Interviewer: The target is UPF0297 protein Lreu_0534 from Limosilactobacillus reuteri.

Target sequence: MATNDKTMFFDFGQERQEDIKQTLKTVYESLEEKGYNPINQIVGYLLSGDPAYIPRLNDARNLIRQHERDEIIEELVRSYLKNNGETK

Starting binder: NAANNNSSSAAAALRALIRYIIMMPALMGLVEILREMGIPVSERQIEEAKETIEKEYERDLEEAAQQ

Co-folded model of the target and the binder:
Amino acid sequence: MATNDKTMFFDFGQERQEDIKQTLKTVYESLEEKGYNPINQIVGYLLSGDPAYIPRLNDARNLIRQHERDEIIEELVRSYLKNNGETK
Amino acid sequence: NAANNNSSSAAAALRALIRYIIMMPALMGLVEILREMGIPVSERQIEEAKETIEKEYERDLEEAAQQ
Repeated sequence: MATNDKTMFFDFGQERQEDIKQTLKTVYESLEEKGYNPINQIVGYLLSGDPAYIPRLNDARNLIRQHERDEIIEELVRSYLKNNGETK
Repeated sequence: NAANNNSSSAAAALRALIRYIIMMPALMGLVEILREMGIPVSERQIEEAKETIEKEYERDLEEAAQQ
């Protein structure tokens, strides 16, 4: 079954969302393993831009830096607004 | 005097407010995404993150007032 590219134009947002979700999962797990509140550390990173909020464990610091902070924030807000605005 | 600093200070304060307003729904979106992935985000984790957003906003306002 090789149908992954049938909706390439429609899938741009979906693939980006999945990449960001995977990054957030790895970052969460690394922060939890280090004993941090992962939510707080991710928010601190997004607010400050300081990569020291994110550990190097599991390559998490490099992974989160592969996306622009604005891109991550936009995806977070878009997810929130879509879930709260789709009540039809 | 203060008129010059008011213009620059007002712009900095506006940017801080916009960031604060955006980060609250961003925080909730983050929580929602993690829950979709099966991660049980606790109320304490959310509350601590809200405190971080508030503290950074207060810091931004103090810096804007000094500009």

Designer: All structures and outcomes here are computed predictions, untested by experiment.

Interviewer: The first round gives the binder p.Leu27Tyr, p.Glu32Ser and p.Gln45His. What happens?

Designer: It scores level with the start, which remains the parent sequence, the best design so far. Short Ser32 loses the hydrogen bond to target Asn83, but binder Glu36 picks one up, perhaps compensating. His45 keeps the backbone hydrogen bond with target Asn37.

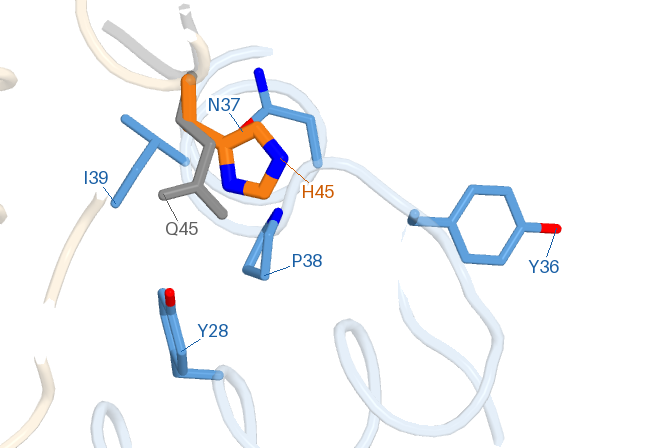
Binder p.Gln45His, old side chain gray and new orange, with target Tyr28, Asn37 and Ile39 in blue. In every panel, a dashed line is a polar contact in that particular model; the text goes by what most predictions agree on, which may be fewer bonds.

Interviewer: What about p.Pro25Met, p.Gly29Ile and p.Leu34Val?

Designer: That scores far below the parent sequence. Met25 and Val34 each reach more of the target, and Ile29 presses against target Leu76, Val77 and Tyr80, where glycine hardly made contact. Yet binder Met28 loses target Tyr80, and binder Leu30 loses target Leu24. A branched side chain at 29 may wedge the helices apart, though it isn't tested alone.

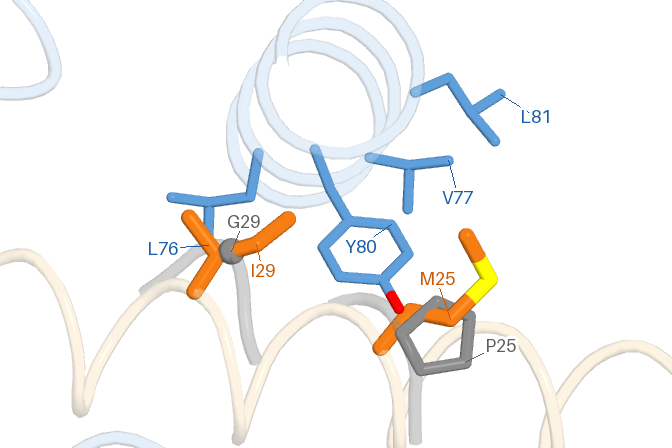
Binder p.Pro25Met and p.Gly29Ile with target Leu76, Val77, Tyr80 and Leu81.

Interviewer: And p.Glu32Ser, p.Ile33Phe and p.Ile39Val?

Designer: Together they score below the parent sequence. Ser32 does hydrogen bond to target Asn83 here, and binder Val39 still meets target Tyr28. Phe33 keeps target Lys21 but loses Ser79, and binder Leu30 again leaves target Leu24, suggesting a looser fit.

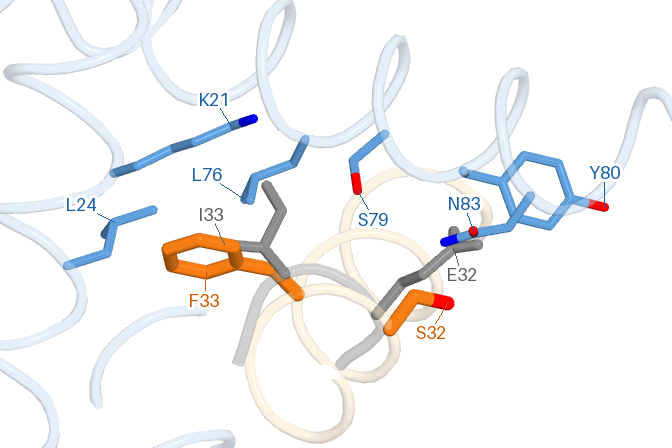
Binder p.Ile33Phe and p.Glu32Ser with target Lys21, Ser79 and Asn83.

Interviewer: How do p.Ile22Ala, p.Glu32Ile, p.Ile39Val and p.Gln45Glu fare?

Designer: They score below the parent sequence. Ile32 trades the hydrogen bond to target Asn83 for packing against target Tyr80. Glu45 adds a hydrogen bond to target Tyr28, and binder Arg19 forms a salt bridge with target Asp70, so the contacts don't explain the decline. This round and the previous one both shorten binder residue 39, which makes it a suspect.

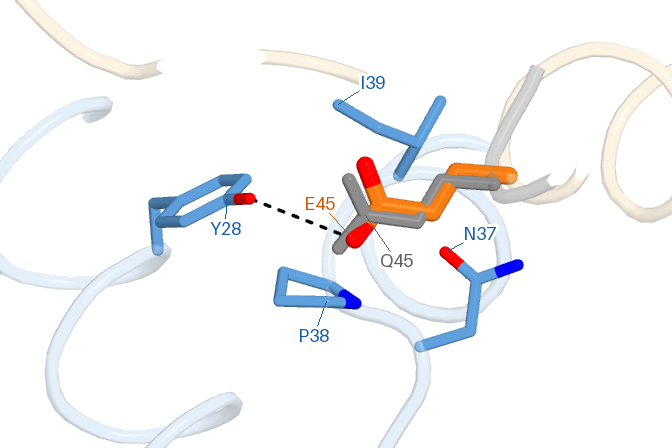
Binder p.Gln45Glu with target Tyr28, Asn37, Pro38 and Ile39.

Interviewer: Next come p.Ile22Tyr, p.Pro25Phe, p.Ala26Trp and p.Gln45Tyr.

Designer: These score about even with the parent sequence, which stays. Where alanine touched target Leu76, Trp26 reaches target Leu46, Leu47 and Ile73. Binder Met23 loses that same Leu46 and Ile73, so one hydrophobic side chain seems to displace another. Tyr45 adds a hydrogen bond to target Glu32, Phe25 stays on target Tyr80, and Tyr22 finds no lasting partner.

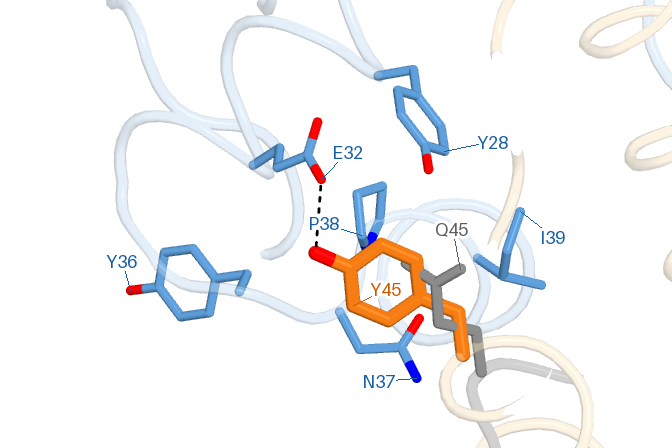
Binder p.Gln45Tyr with target Tyr28, Glu32, Asn37 and Pro38.

Interviewer: What follows from p.Leu17Arg, p.Glu32Arg, p.Leu34Phe and p.Ile39Leu?

Designer: This design scores above the parent sequence and takes its place. Leu34 touched only target Tyr28, whereas Phe34 also reaches target Leu24, Ile39 and Ile42, a hydrophobic patch. In the binder's loop, Leu39 adds target Lys25, and Pro40 gains a backbone hydrogen bond with target Tyr28. Arg32 touches target Asn83 without the old hydrogen bond, and Arg17 lies outside the interface. A closer fit around target Tyr28 is plausible, but no single replacement can claim the gain.

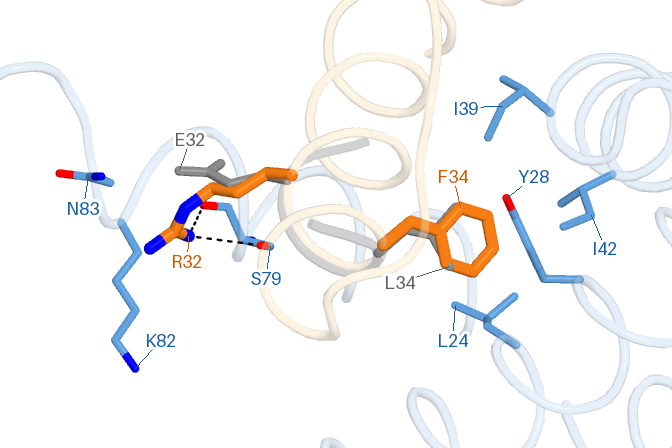
Binder p.Leu34Phe and p.Glu32Arg with target Leu24, Tyr28, Ile39, Ile42 and Asn83.

Interviewer: Then p.Ser9Ala, p.Arg19Lys and p.Arg32Glu?

Designer: The result scores above the parent sequence, so all three carry forward. Glu32 accepts hydrogen bonds from target Asn83 and Asn84, and binder Glu36 also bonds to that Asn83. Lys19 rests on target Leu47 as arginine did. Ala9 has no stable target contact, though alanine generally favors a helix. Either the polar network or a steadier helix could contribute.

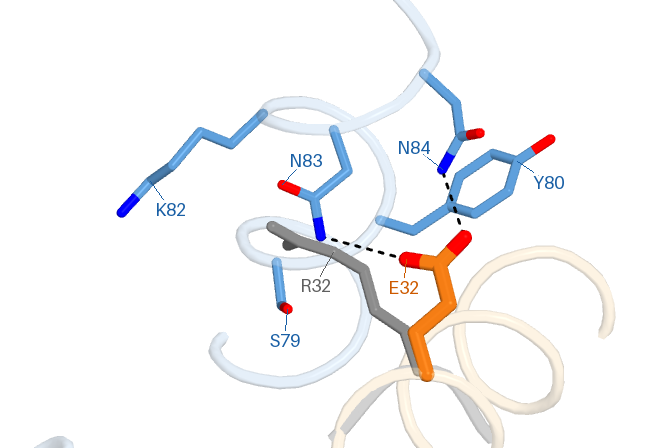
Binder p.Arg32Glu with target Tyr80, Asn83 and Asn84.

Interviewer: What do p.Glu32Met, p.Phe34Gly and p.Ala49Ser do?

Designer: They leave the design scoring below the parent sequence. Gly34 has no side chain to cover the hydrophobic patch and only grazes target Tyr28; glycine also tends to destabilize helices. Met32 swaps its hydrogen bonds for packing on target Ser79, Tyr80 and Asn83. Ser49 gains a hydrogen bond to the backbone of target Asn40, apparently too little to compensate.

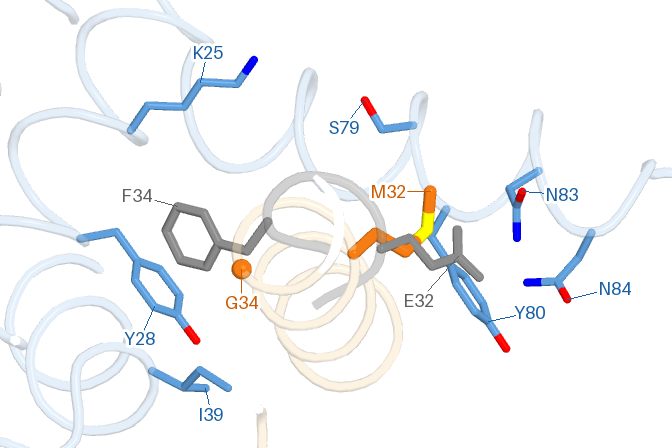
Binder p.Glu32Met and p.Phe34Gly with target Tyr28, Ile39, Tyr80 and Asn83.

Interviewer: How about p.Ala3Leu, p.Phe34Leu and p.Glu51Arg?

Designer: It scores about the same, and the parent sequence stands. Leu34 keeps target Leu24 and Tyr28 while losing target Ile39 and Ile42, and the other replacements are outside the interface. Leucine therefore seems sufficient, which cautions against crediting phenylalanine alone for the earlier gain.

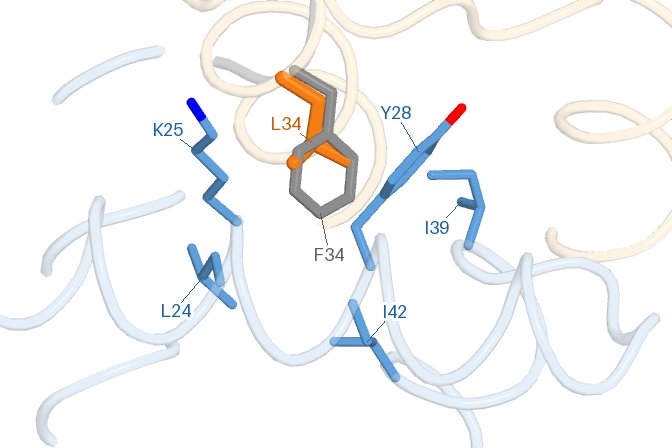
Binder p.Phe34Leu with target Leu24, Tyr28, Ile39 and Ile42.

Interviewer: And p.Leu27Tyr, p.Glu32Tyr, p.Phe34Lys and p.Ala49Val?

Designer: That combination scores far below the parent sequence. The binder cannot be placed reliably, so its new contacts are unknown. Lys34 would bring a charge to the hydrophobic patch, and Val49 might crowd target Ile39 and Asn40 where alanine fits, but both ideas are inferences.

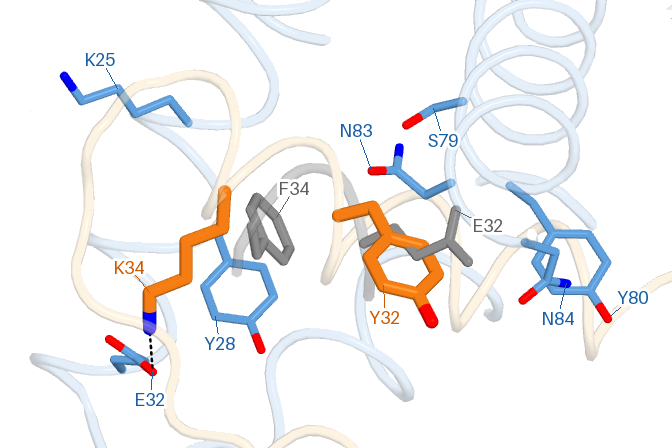
Binder p.Phe34Lys and p.Glu32Tyr with target Lys25, Tyr28, Tyr80 and Asn83.

Interviewer: What comes of p.Ser7Asn, p.Lys19Leu and p.Val31Ala?

Designer: They score on a par with the parent sequence and aren't kept. Leu19 lies against target Leu47 as lysine did, so a charge seems unnecessary there. Ala31, like valine, only brushes target Ile39, and binder position 7 stays out of the interface.

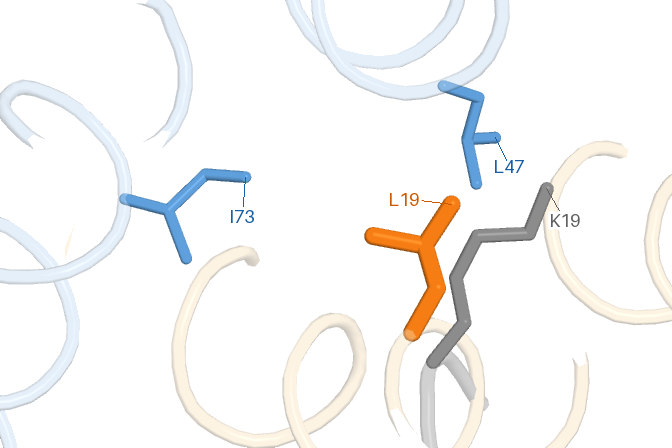
Binder p.Lys19Leu with target Leu47 and Ile73.

Interviewer: Next are p.Pro25Ile, p.Glu32Arg and p.Glu56Gln.

Designer: Scoring above the parent sequence, this design succeeds it. Ile25 adds target Val77 to proline's contact with target Tyr80, and restores a backbone NH that may steady the helix. Arg32 gives up its hydrogen bonds to lie against target Tyr80 and Asn83. Gln56 keeps target Leu47, although binder Lys19 loses it. Ile25 is a plausible contributor, but the three aren't separated.

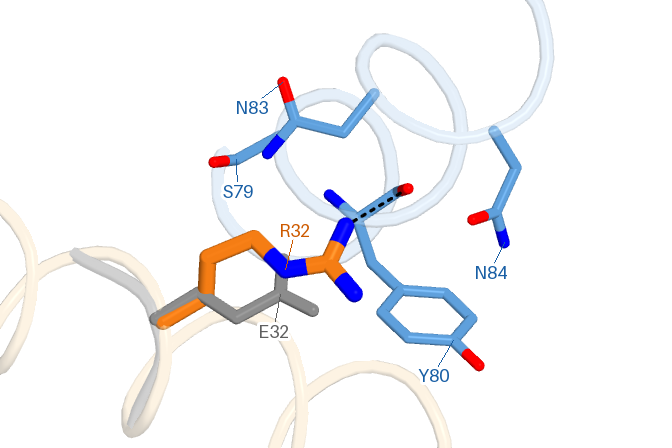
Binder p.Glu32Arg with target Ser79, Tyr80, Asn83 and Asn84.

Interviewer: What about p.Ala3Lys, p.Arg17Leu, p.Arg32Glu and p.Gln45Glu?

Designer: The design scores level, leaving the parent sequence unchanged. Glu32 regains hydrogen bonds to target Asn83 and Asn84 while still touching target Tyr80, and Glu45 holds target Asn37 as glutamine did. Binder positions 3 and 17 make no lasting contact. Arginine and glutamate look roughly interchangeable at 32.

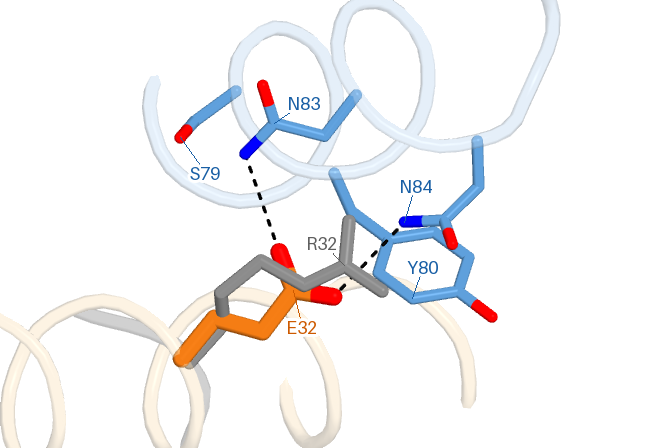
Binder p.Arg32Glu with target Ser79, Tyr80, Asn83 and Asn84.

Interviewer: And p.Ile25Met, p.Glu36His and p.Gln45His?

Designer: This round scores about even too, so nothing carries forward. Met25 extends to target Leu81, and His45 to target Pro38 and Ile39, while His36 loses the hydrogen bond to target Asn83. These effects may cancel. Methionine seems tolerated at 25, which shifts suspicion for the second round toward Ile29 or Val34.

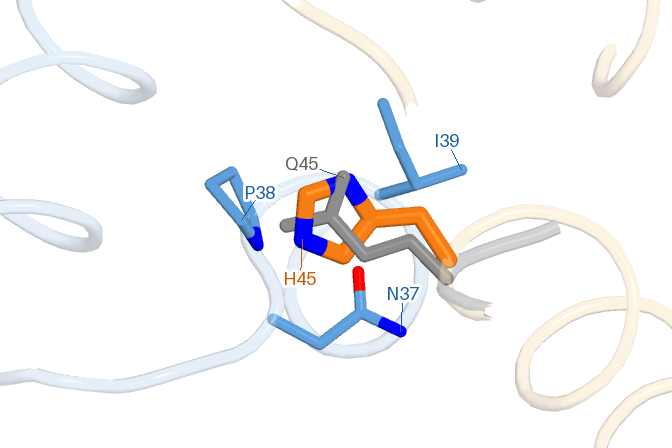
Binder p.Gln45His with target Asn37, Pro38 and Ile39.

Interviewer: How do p.Ala26Leu, p.Met37Gln and p.Ile53Tyr fare?

Designer: They score below the parent sequence. Leu26 adds target Val43, Leu47 and Ile73, but binder Met23 loses that Ile73 and binder Ile25 loses target Val77. Polar Gln37 drops methionine's contact with target Lys25, while Tyr53 gains a hydrogen bond to target Asn40. Size at 26 is an unconvincing explanation by itself, since tryptophan was tolerated there.

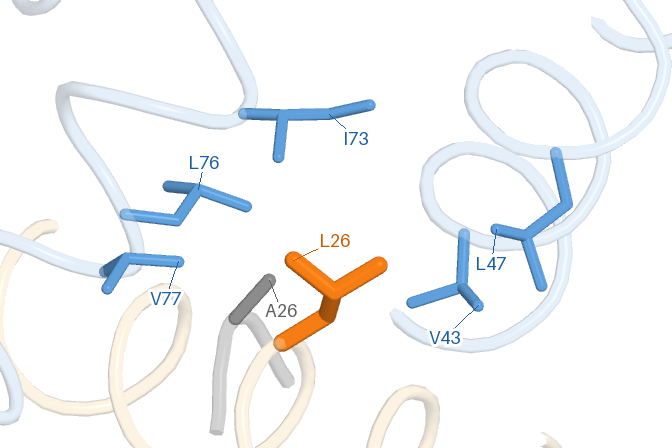
Binder p.Ala26Leu with target Val43, Leu47, Ile73, Leu76 and Val77.

Interviewer: Which design is best overall?

Designer: The one from round twelve, which scores far above the start and has a confidently predicted interface. It carries p.Ser9Ala, p.Leu17Arg, p.Arg19Lys, p.Pro25Ile, p.Glu32Arg, p.Leu34Phe, p.Ile39Leu and p.Glu56Gln.

Final binder: NAANNNSSAAAAALRARIKYIIMMIALMGLVRIFREMGLPVSERQIEEAKETIEKQYERDLEEAAQQ

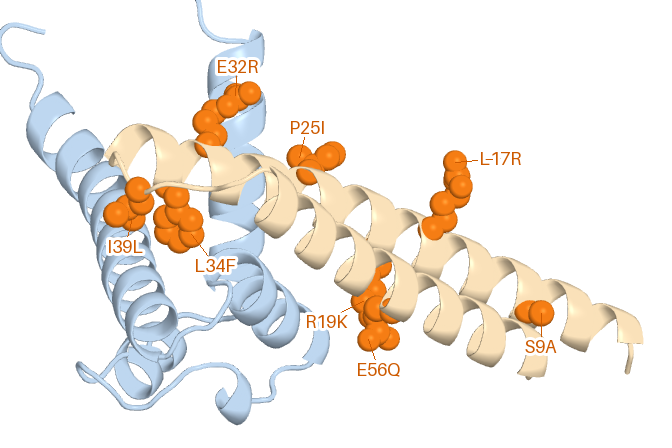
The whole final complex, target pale blue and binder pale orange, with side chains that differ from the start as orange spheres.

Interviewer: So what does this target want from a binder?

Designer: The predictions favor a hydrophobic face on the binder's first helix. Met23 covers target Leu46, Leu47 and Ile73, Ile25 and Met28 meet target Tyr80, and Leu30 sits among target Leu24, Ile39, Ile42 and Leu76. Binder Ile33 and Met37 lie against target Lys21. Beside target Tyr28, the predictions favor phenylalanine or leucine at binder position 34 and leucine at loop position 39.

The second helix supplies polar partners, with binder positions 45 and 48 bonding to target Asn37 and Thr52 to target Asn40, while Ile53 covers target Val43. Binder positions 19 and 45 accept varied side chains, and 32 takes arginine or glutamate.

The predictions disfavor binders with glycine, valine or lysine at 34, isoleucine at 29, phenylalanine at 33 or valine at 39, and the trio of Leu26, Gln37 and Tyr53, though none of these replacements is tested alone. They also give little reward for new contacts that come at the cost of existing hydrophobic packing.